A minibinder against an archaeal nucleotidyltransferase domain

A phenylalanine ends the chain of the target, an archaeal nucleotidyltransferase domain-containing protein, and offers an aromatic surface in a largely polar site. Nearby lie a short loop and a helix lined with acidic side chains. All structures here were computed, and each effect came from comparing predicted interfaces rather than from measurement.

Target: MKPKKILYENQEEVYDQAKDYLENILANCNCIKEAYIWASLVEGKFGVYETEYRNQTCSDIDLVIIMDEPVDIPKEWIFTKVEKSWFDLYNLGCFEYQGNKHQIDGLIVIPSKHDLDKMDKSLEGRLRRIF

Starting binder: QYEAIERMLEEASGNPELVRELIRLAEELDRLAAAGEAGSERARKLRSAFRKYYVKVKKEIKARLGPGSAEIRALEDFAEAVAERSQ

The 87-residue binder met the target mainly through its third helix. Binder S48 and R51 faced the target's N30 to I32 loop, with R51 also reaching the terminal F131, while binder Y54, V55, K58 and K62 followed the acidic helix. Each step edited the baseline, the best design so far. Edited positions always belong to the binder.

Step 1 changed R to Y at position 44 and Q to Y at position 87. R44, in the third helix, had grazed target N30, C31 and V71, and the terminal Q87 had rested on target E34. For this pair, the model expected binding to fall. It could not place the variant reliably; rigid rings may have suited these polar spots poorly. The starting design remained the baseline.

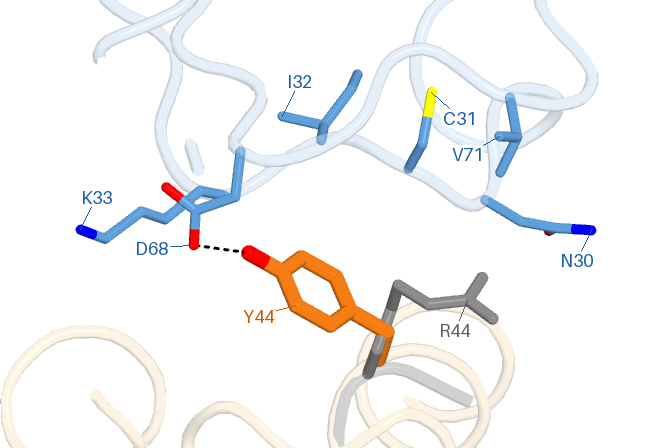
R to Y at position 44 near target N30, C31 and V71, with the old side chain gray, the new one orange and target residues blue. Only one of the repeated predictions is pictured each time, with dashes for its possible hydrogen bonds; the description keeps to bonds found in a majority of the models.

Step 2 changed R to Q at position 44, beside the target loop, and Y to R at position 54, where the tyrosine had lain against target E23 and hydrogen-bonded to it. With these introduced, we saw much looser predicted binding and kept the baseline. No dependable pose emerged. Arginine could in principle pair with E23, but perhaps could not replace the ring's packing.

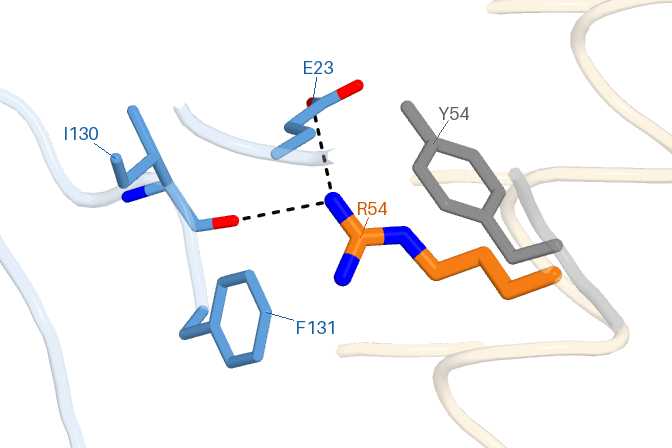
Y to R at position 54, with target E23, I130 and F131.

Step 3 changed S to N at position 48, G to K at position 68 and Q to N at position 87. S48 had hydrogen-bonded to target N30, the loop residue G68 had no steady partner, and Q87 had touched target E34. The edits were predicted to compromise affinity and were dropped. The placement was uncertain, leaving crowding at N30 as only one possible cause.

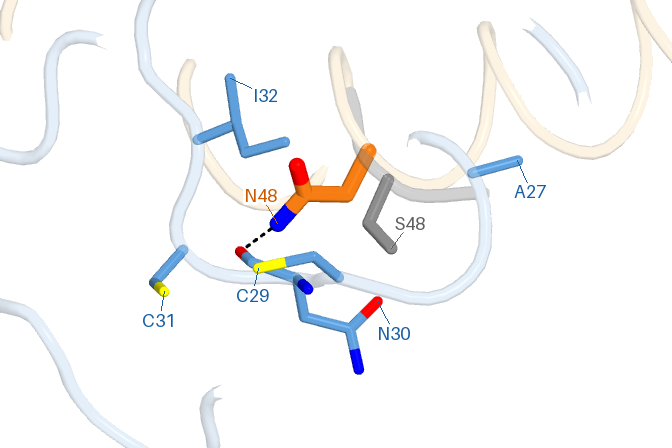
S to N at position 48, with target A27, N30 and I32.

Step 4 changed R to Y at position 51 and, in the fourth helix, E to D at position 76 and A to S at position 83. R51 had hydrogen-bonded to the backbone of target I32 and K33 and leaned on I32 and F131. E76 had sat near the like-charged target D20, and A83 had brushed target R129 and F131. The model expected binding to fall sharply, so the baseline stood. No pose was trustworthy, but tyrosine probably could not reproduce arginine's backbone bonds.

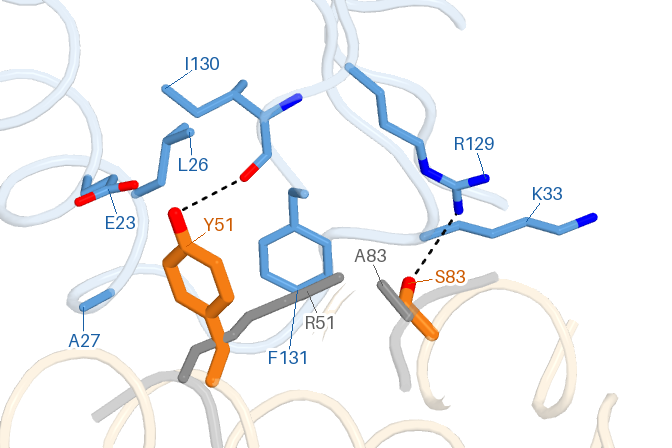
R to Y at position 51 and A to S at position 83, with target K33, R129 and F131.

Step 5 changed S to N at position 48, the partner of target N30, and K to R at position 52, which had rested on target A27. The prediction was looser binding, and both edits were set aside. The complex was again unresolved. Sharing N48 with step 3 hinted that space beside N30 was limited.

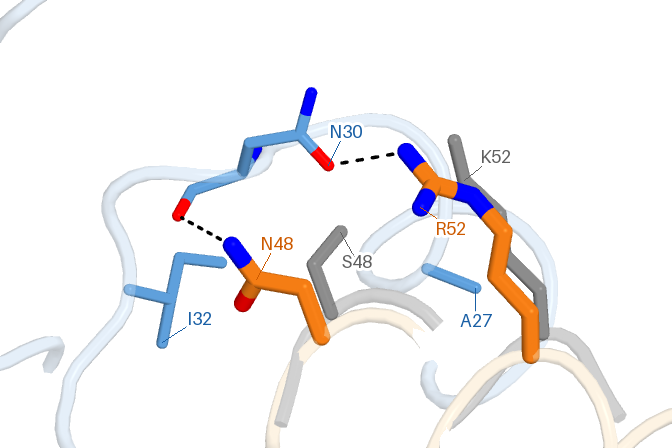
S to N at position 48 and K to R at position 52, with target A27, N30 and I32.

Step 6 changed Y to I at position 54 and K to Q at position 62, residues that had respectively hydrogen-bonded to target E23 and formed a salt bridge with target D20. The pair severely compromised predicted affinity and was discarded. The model found no convincing arrangement, plausibly because a hydroxyl and a positive charge facing the acidic helix had gone together.

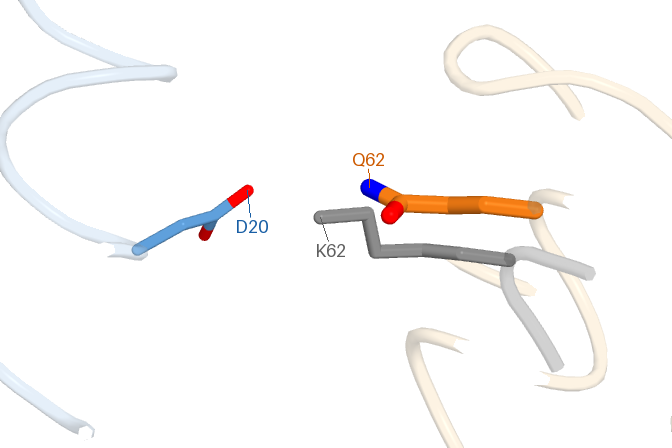
K to Q at position 62, with target D20.

Step 7 changed R to K at position 51, V to I at position 55 and K to Y at position 62. The old residues had respectively held the target's I32 and K33 backbone, touched its E23 and N24, and paired with its D20. Binding was expected to fall steeply, and the baseline stayed. The docking was unclear. Lysine lacks arginine's broad hydrogen-bonding head and tyrosine lacks charge, so either could have contributed.

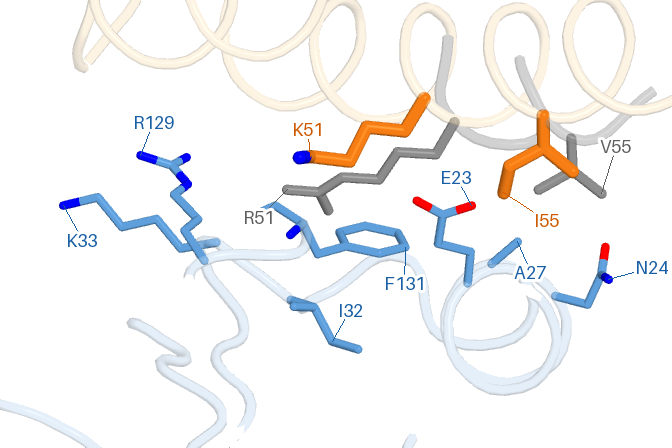
R to K at position 51 and V to I at position 55, with target E23, N24, I32, K33 and F131.

Step 8 changed K to G at position 62, the partner of target D20, and A to L at position 83, barely within reach of target R129 and F131. We saw far looser modelled binding and kept neither edit. No reliable pose remained. Glycine removed the charge and may also have loosened the helix.

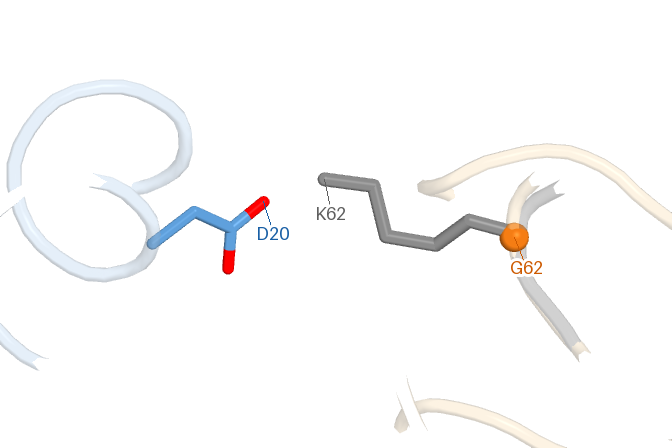
K to G at position 62 near target D20, with the variant laid onto the earlier design's pose.

Step 9 changed E to A at position 60, E to L at position 80 and Q to N at position 87. E60 in the third helix and E80 in the fourth had no steady target contact, while Q87 had touched target E34. The edits greatly boosted predicted affinity, and all entered the baseline. L80 lay against target R129, N87 hydrogen-bonded to it, and binder Y54 gained packing on target F131. A60 remained out of contact. Leucine probably suited the arginine's hydrocarbon stem, and shedding acids may have helped near an acidic target, but no edit was isolated.

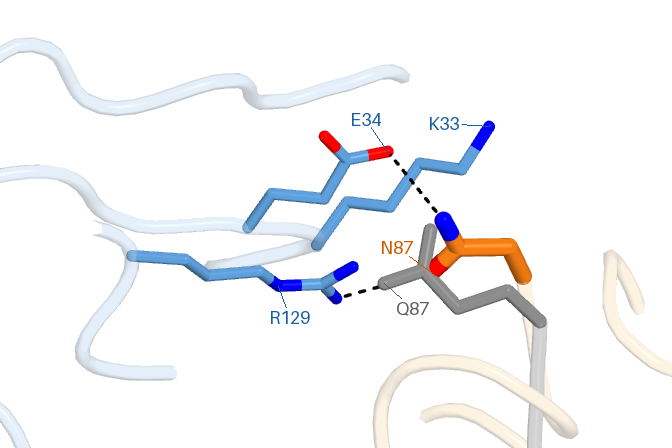
Q to N at position 87, with target K33, E34 and R129.

Step 10 changed S to D at position 48, against target N30, and L to Y at position 80, against target R129. For these, the model expected binding to drop heavily, leaving the step 9 baseline in place. The pose was uncertain. Aspartate may have been repelled by the loop's backbone oxygens, or tyrosine may have been too bulky.

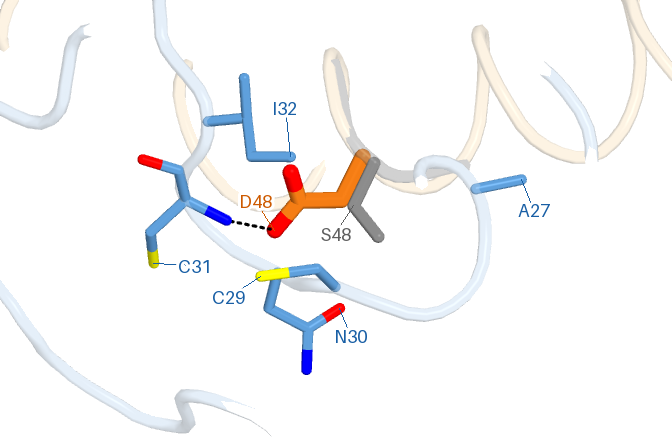
S to D at position 48, with target N30, C31 and I32.

Step 11 changed S to A at position 48, R to K at position 51 and E to K at position 84. S48 and R51 had hydrogen-bonded around the target loop, and E84, in the fourth helix, had skimmed target R129. Predicted binding became much looser, and the edits were dropped. A48, K51 and K84 touched target N30, F131 and R129 respectively, but the hydrogen bonds from positions 48 and 51 vanished. Binder K52 and Y54 also left target A27 and F131. Packing apparently could not replace the polar anchoring.

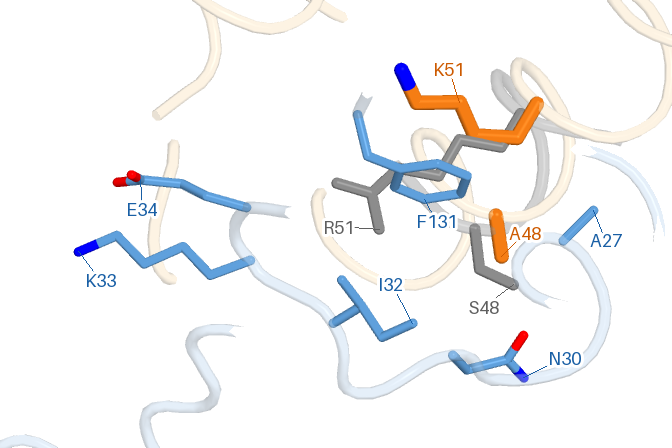
R to K at position 51 and S to A at position 48, with target N30, I32, K33 and F131.

Step 12 changed R to V at position 51, which had gripped the target's I32 and K33 backbone, and K to H at position 62, which had paired with target D20. The pair was predicted to compromise affinity badly and was not kept. V51 touched target A27 and F131 without hydrogen bonding, H62 scarcely reached D20, and binder Y54 lost F131. Both replacements seemed too short, and neither offered a full positive charge.

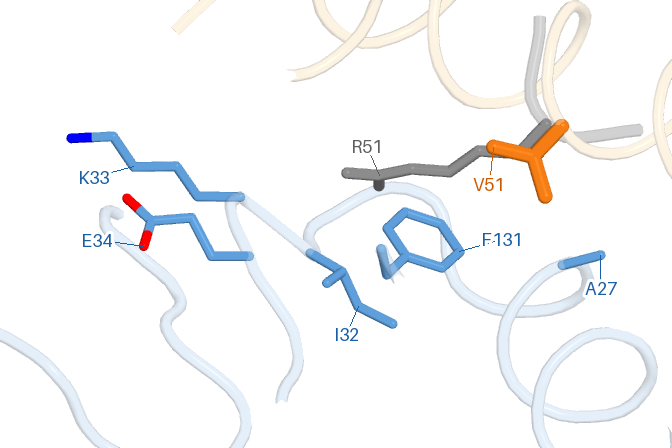
R to V at position 51, with target A27, I32, K33 and F131.

Step 13 changed R to M at position 51, K to R at position 58 and L to K at position 80. R51 had bound the target backbone, K58 had bridged target D20 and E23, and L80 had covered target R129. The model expected a large fall in binding, so the baseline held. The variant could not be positioned with confidence. Methionine cannot donate arginine's hydrogen bonds, and K80 may have repelled R129.

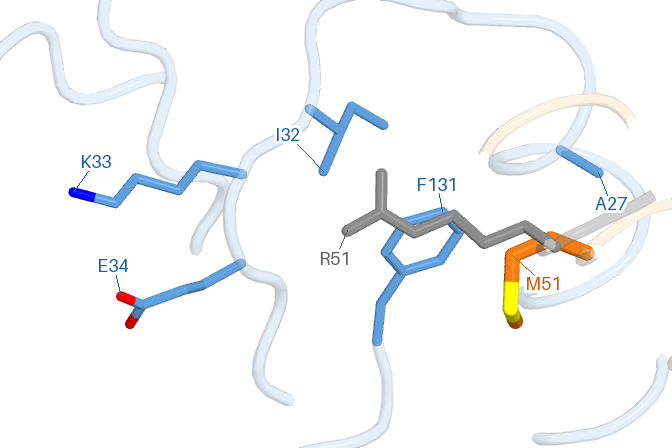
R to M at position 51, with target I32, K33 and F131.

Step 14 changed R to Y at position 47, in the third helix, and E to A at position 84. The old residues had only brushed target I32 and R129 respectively. With these in place we saw much looser predicted binding, and neither was retained. A84 stayed marginal, while Y47 settled on target F131. Binder R51 lost target I32 and K33 and bonded to the backbone of target I130 instead, suggesting that the new ring had displaced it.

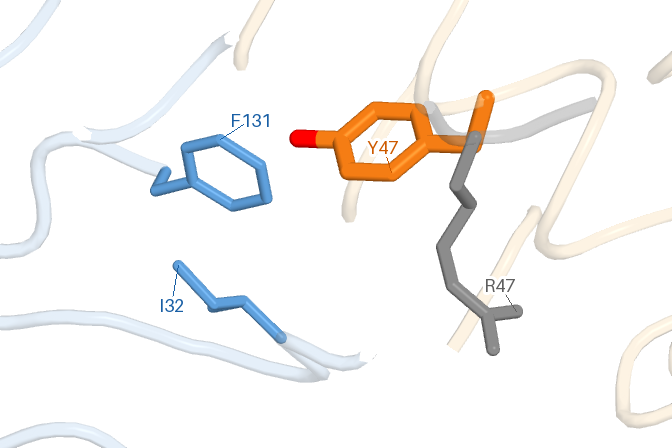
R to Y at position 47, with target I32 and F131.

Step 15 changed R to M at position 47, at the edge of target I32, and R to V at position 51, the partner of that residue's backbone. These edits cut predicted affinity deeply and were abandoned. No credible pose appeared; as in step 12, the loss of R51's hydrogen bonds was a likely contributor.

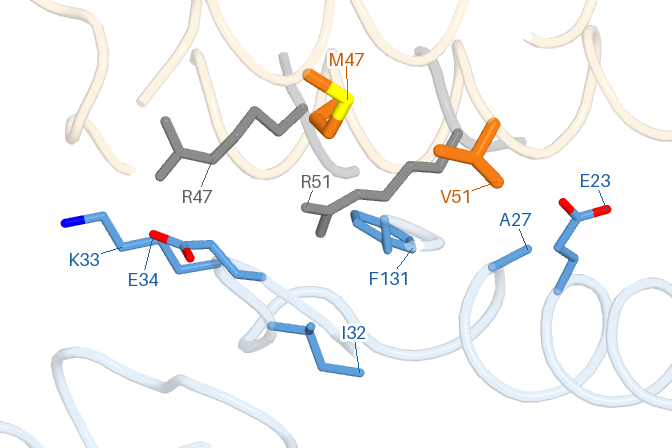
R to V at position 51 and R to M at position 47, with target I32, K33 and F131.

Step 16 changed S to T at position 13, in the first helix with no steady target contact, and R to Q at position 44, which had grazed the target loop. The model expected binding to rise, and both joined the baseline. T13 made no lasting contact, but Q44 hydrogen-bonded to the backbone of target N30 and I32 and nestled against C31. Binder S48 shifted its bond to the N30 backbone, and binder K52 gained one to N30. An amide both donates and accepts hydrogen bonds, which probably suited this loop. In step 2, the accompanying R54 may have masked any such benefit.

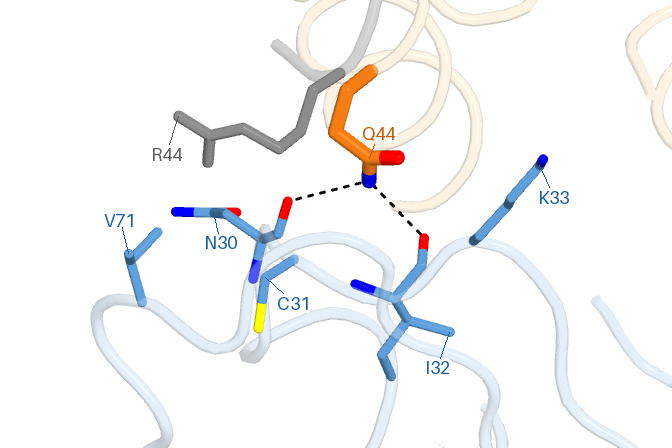
R to Q at position 44, with target N30, C31 and I32.

Step 17 changed Q to G at position 1, Q to R at position 44 and P to S at position 67. Of these, only Q44 had steadily touched the target, along its loop backbone. The prediction was looser binding, and the step 16 baseline stayed. R44 barely met the loop, and binder S48 and K52 reversed their recent changes. A new bond from binder K59 to target N24 apparently did not compensate. This supported a role for Q44, although the other edits prevented a clean test.

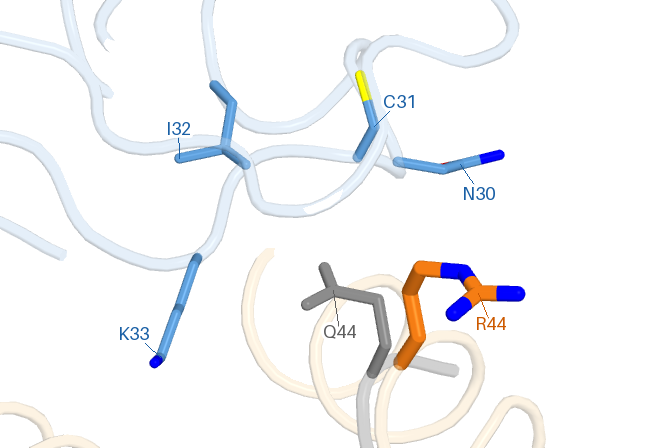
Q to R at position 44, with target N30, C31 and I32.

Step 18 changed R to H at position 73, L to W at position 80 and A to M at position 83, all in the fourth helix. R73 had formed salt bridges with target E12 and D16, L80 had lain on target R129, and A83 had skirted R129 and F131. The edits strongly compromised predicted affinity and were dropped. With no settled pose, lost charge pairing and crowding were both possible causes.

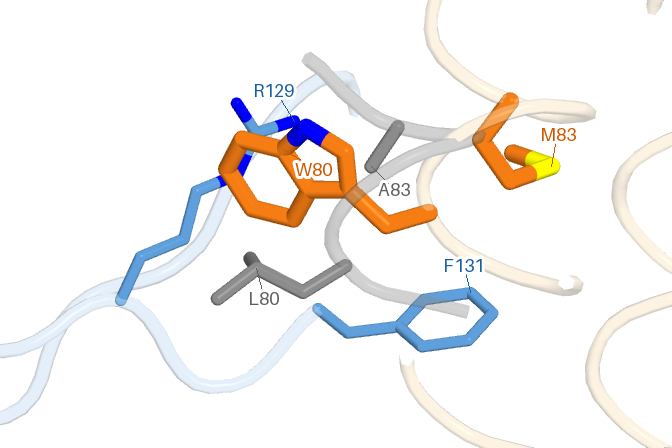
L to W at position 80 and A to M at position 83, with target R129 and F131.

The best design was therefore the step 16 baseline, carrying T13, Q44, A60, L80 and N87. Its predicted binding was far better than the start's, and its interface was modelled with confidence.

Final binder: QYEAIERMLEEATGNPELVRELIRLAEELDRLAAAGEAGSERAQKLRSAFRKYYVKVKKAIKARLGPGSAEIRALEDFALAVAERSN

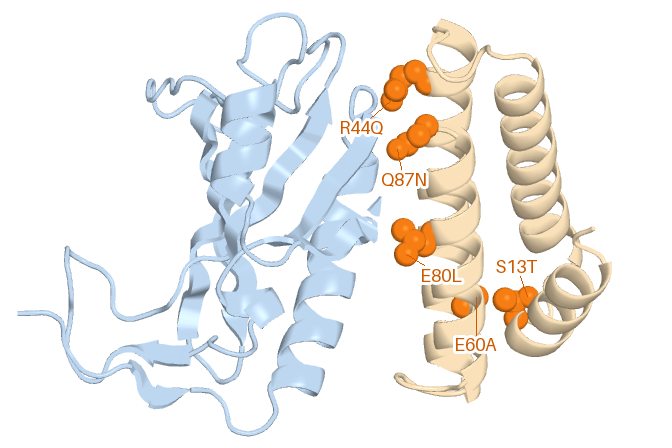
The whole final complex, with the target pale blue, the binder pale orange and side chains that differ from the start as orange spheres.

Since every step combined edits, the preferences at single positions remained inferences. At the target's N30 to K33 stretch, the predictions favored hydrogen bonds to the backbone, from binder arginine at 51, glutamine at 44 and a small serine at 48. Along the acidic helix, they favored binder K58, K62 and R73 facing target E23, D20, D16 and E12, with Y54 spanning target E23 and F131. Near target R129, they favored a medium-sized hydrophobic leucine at 80 and a polar asparagine at 87, which also bonded to target E34 in the final model. They disfavored designs that replaced R51, even with lysine, gave up Y54 or the charge at 62, enlarged S48, put an aromatic ring at 47, or placed a ring or a positive charge at 80.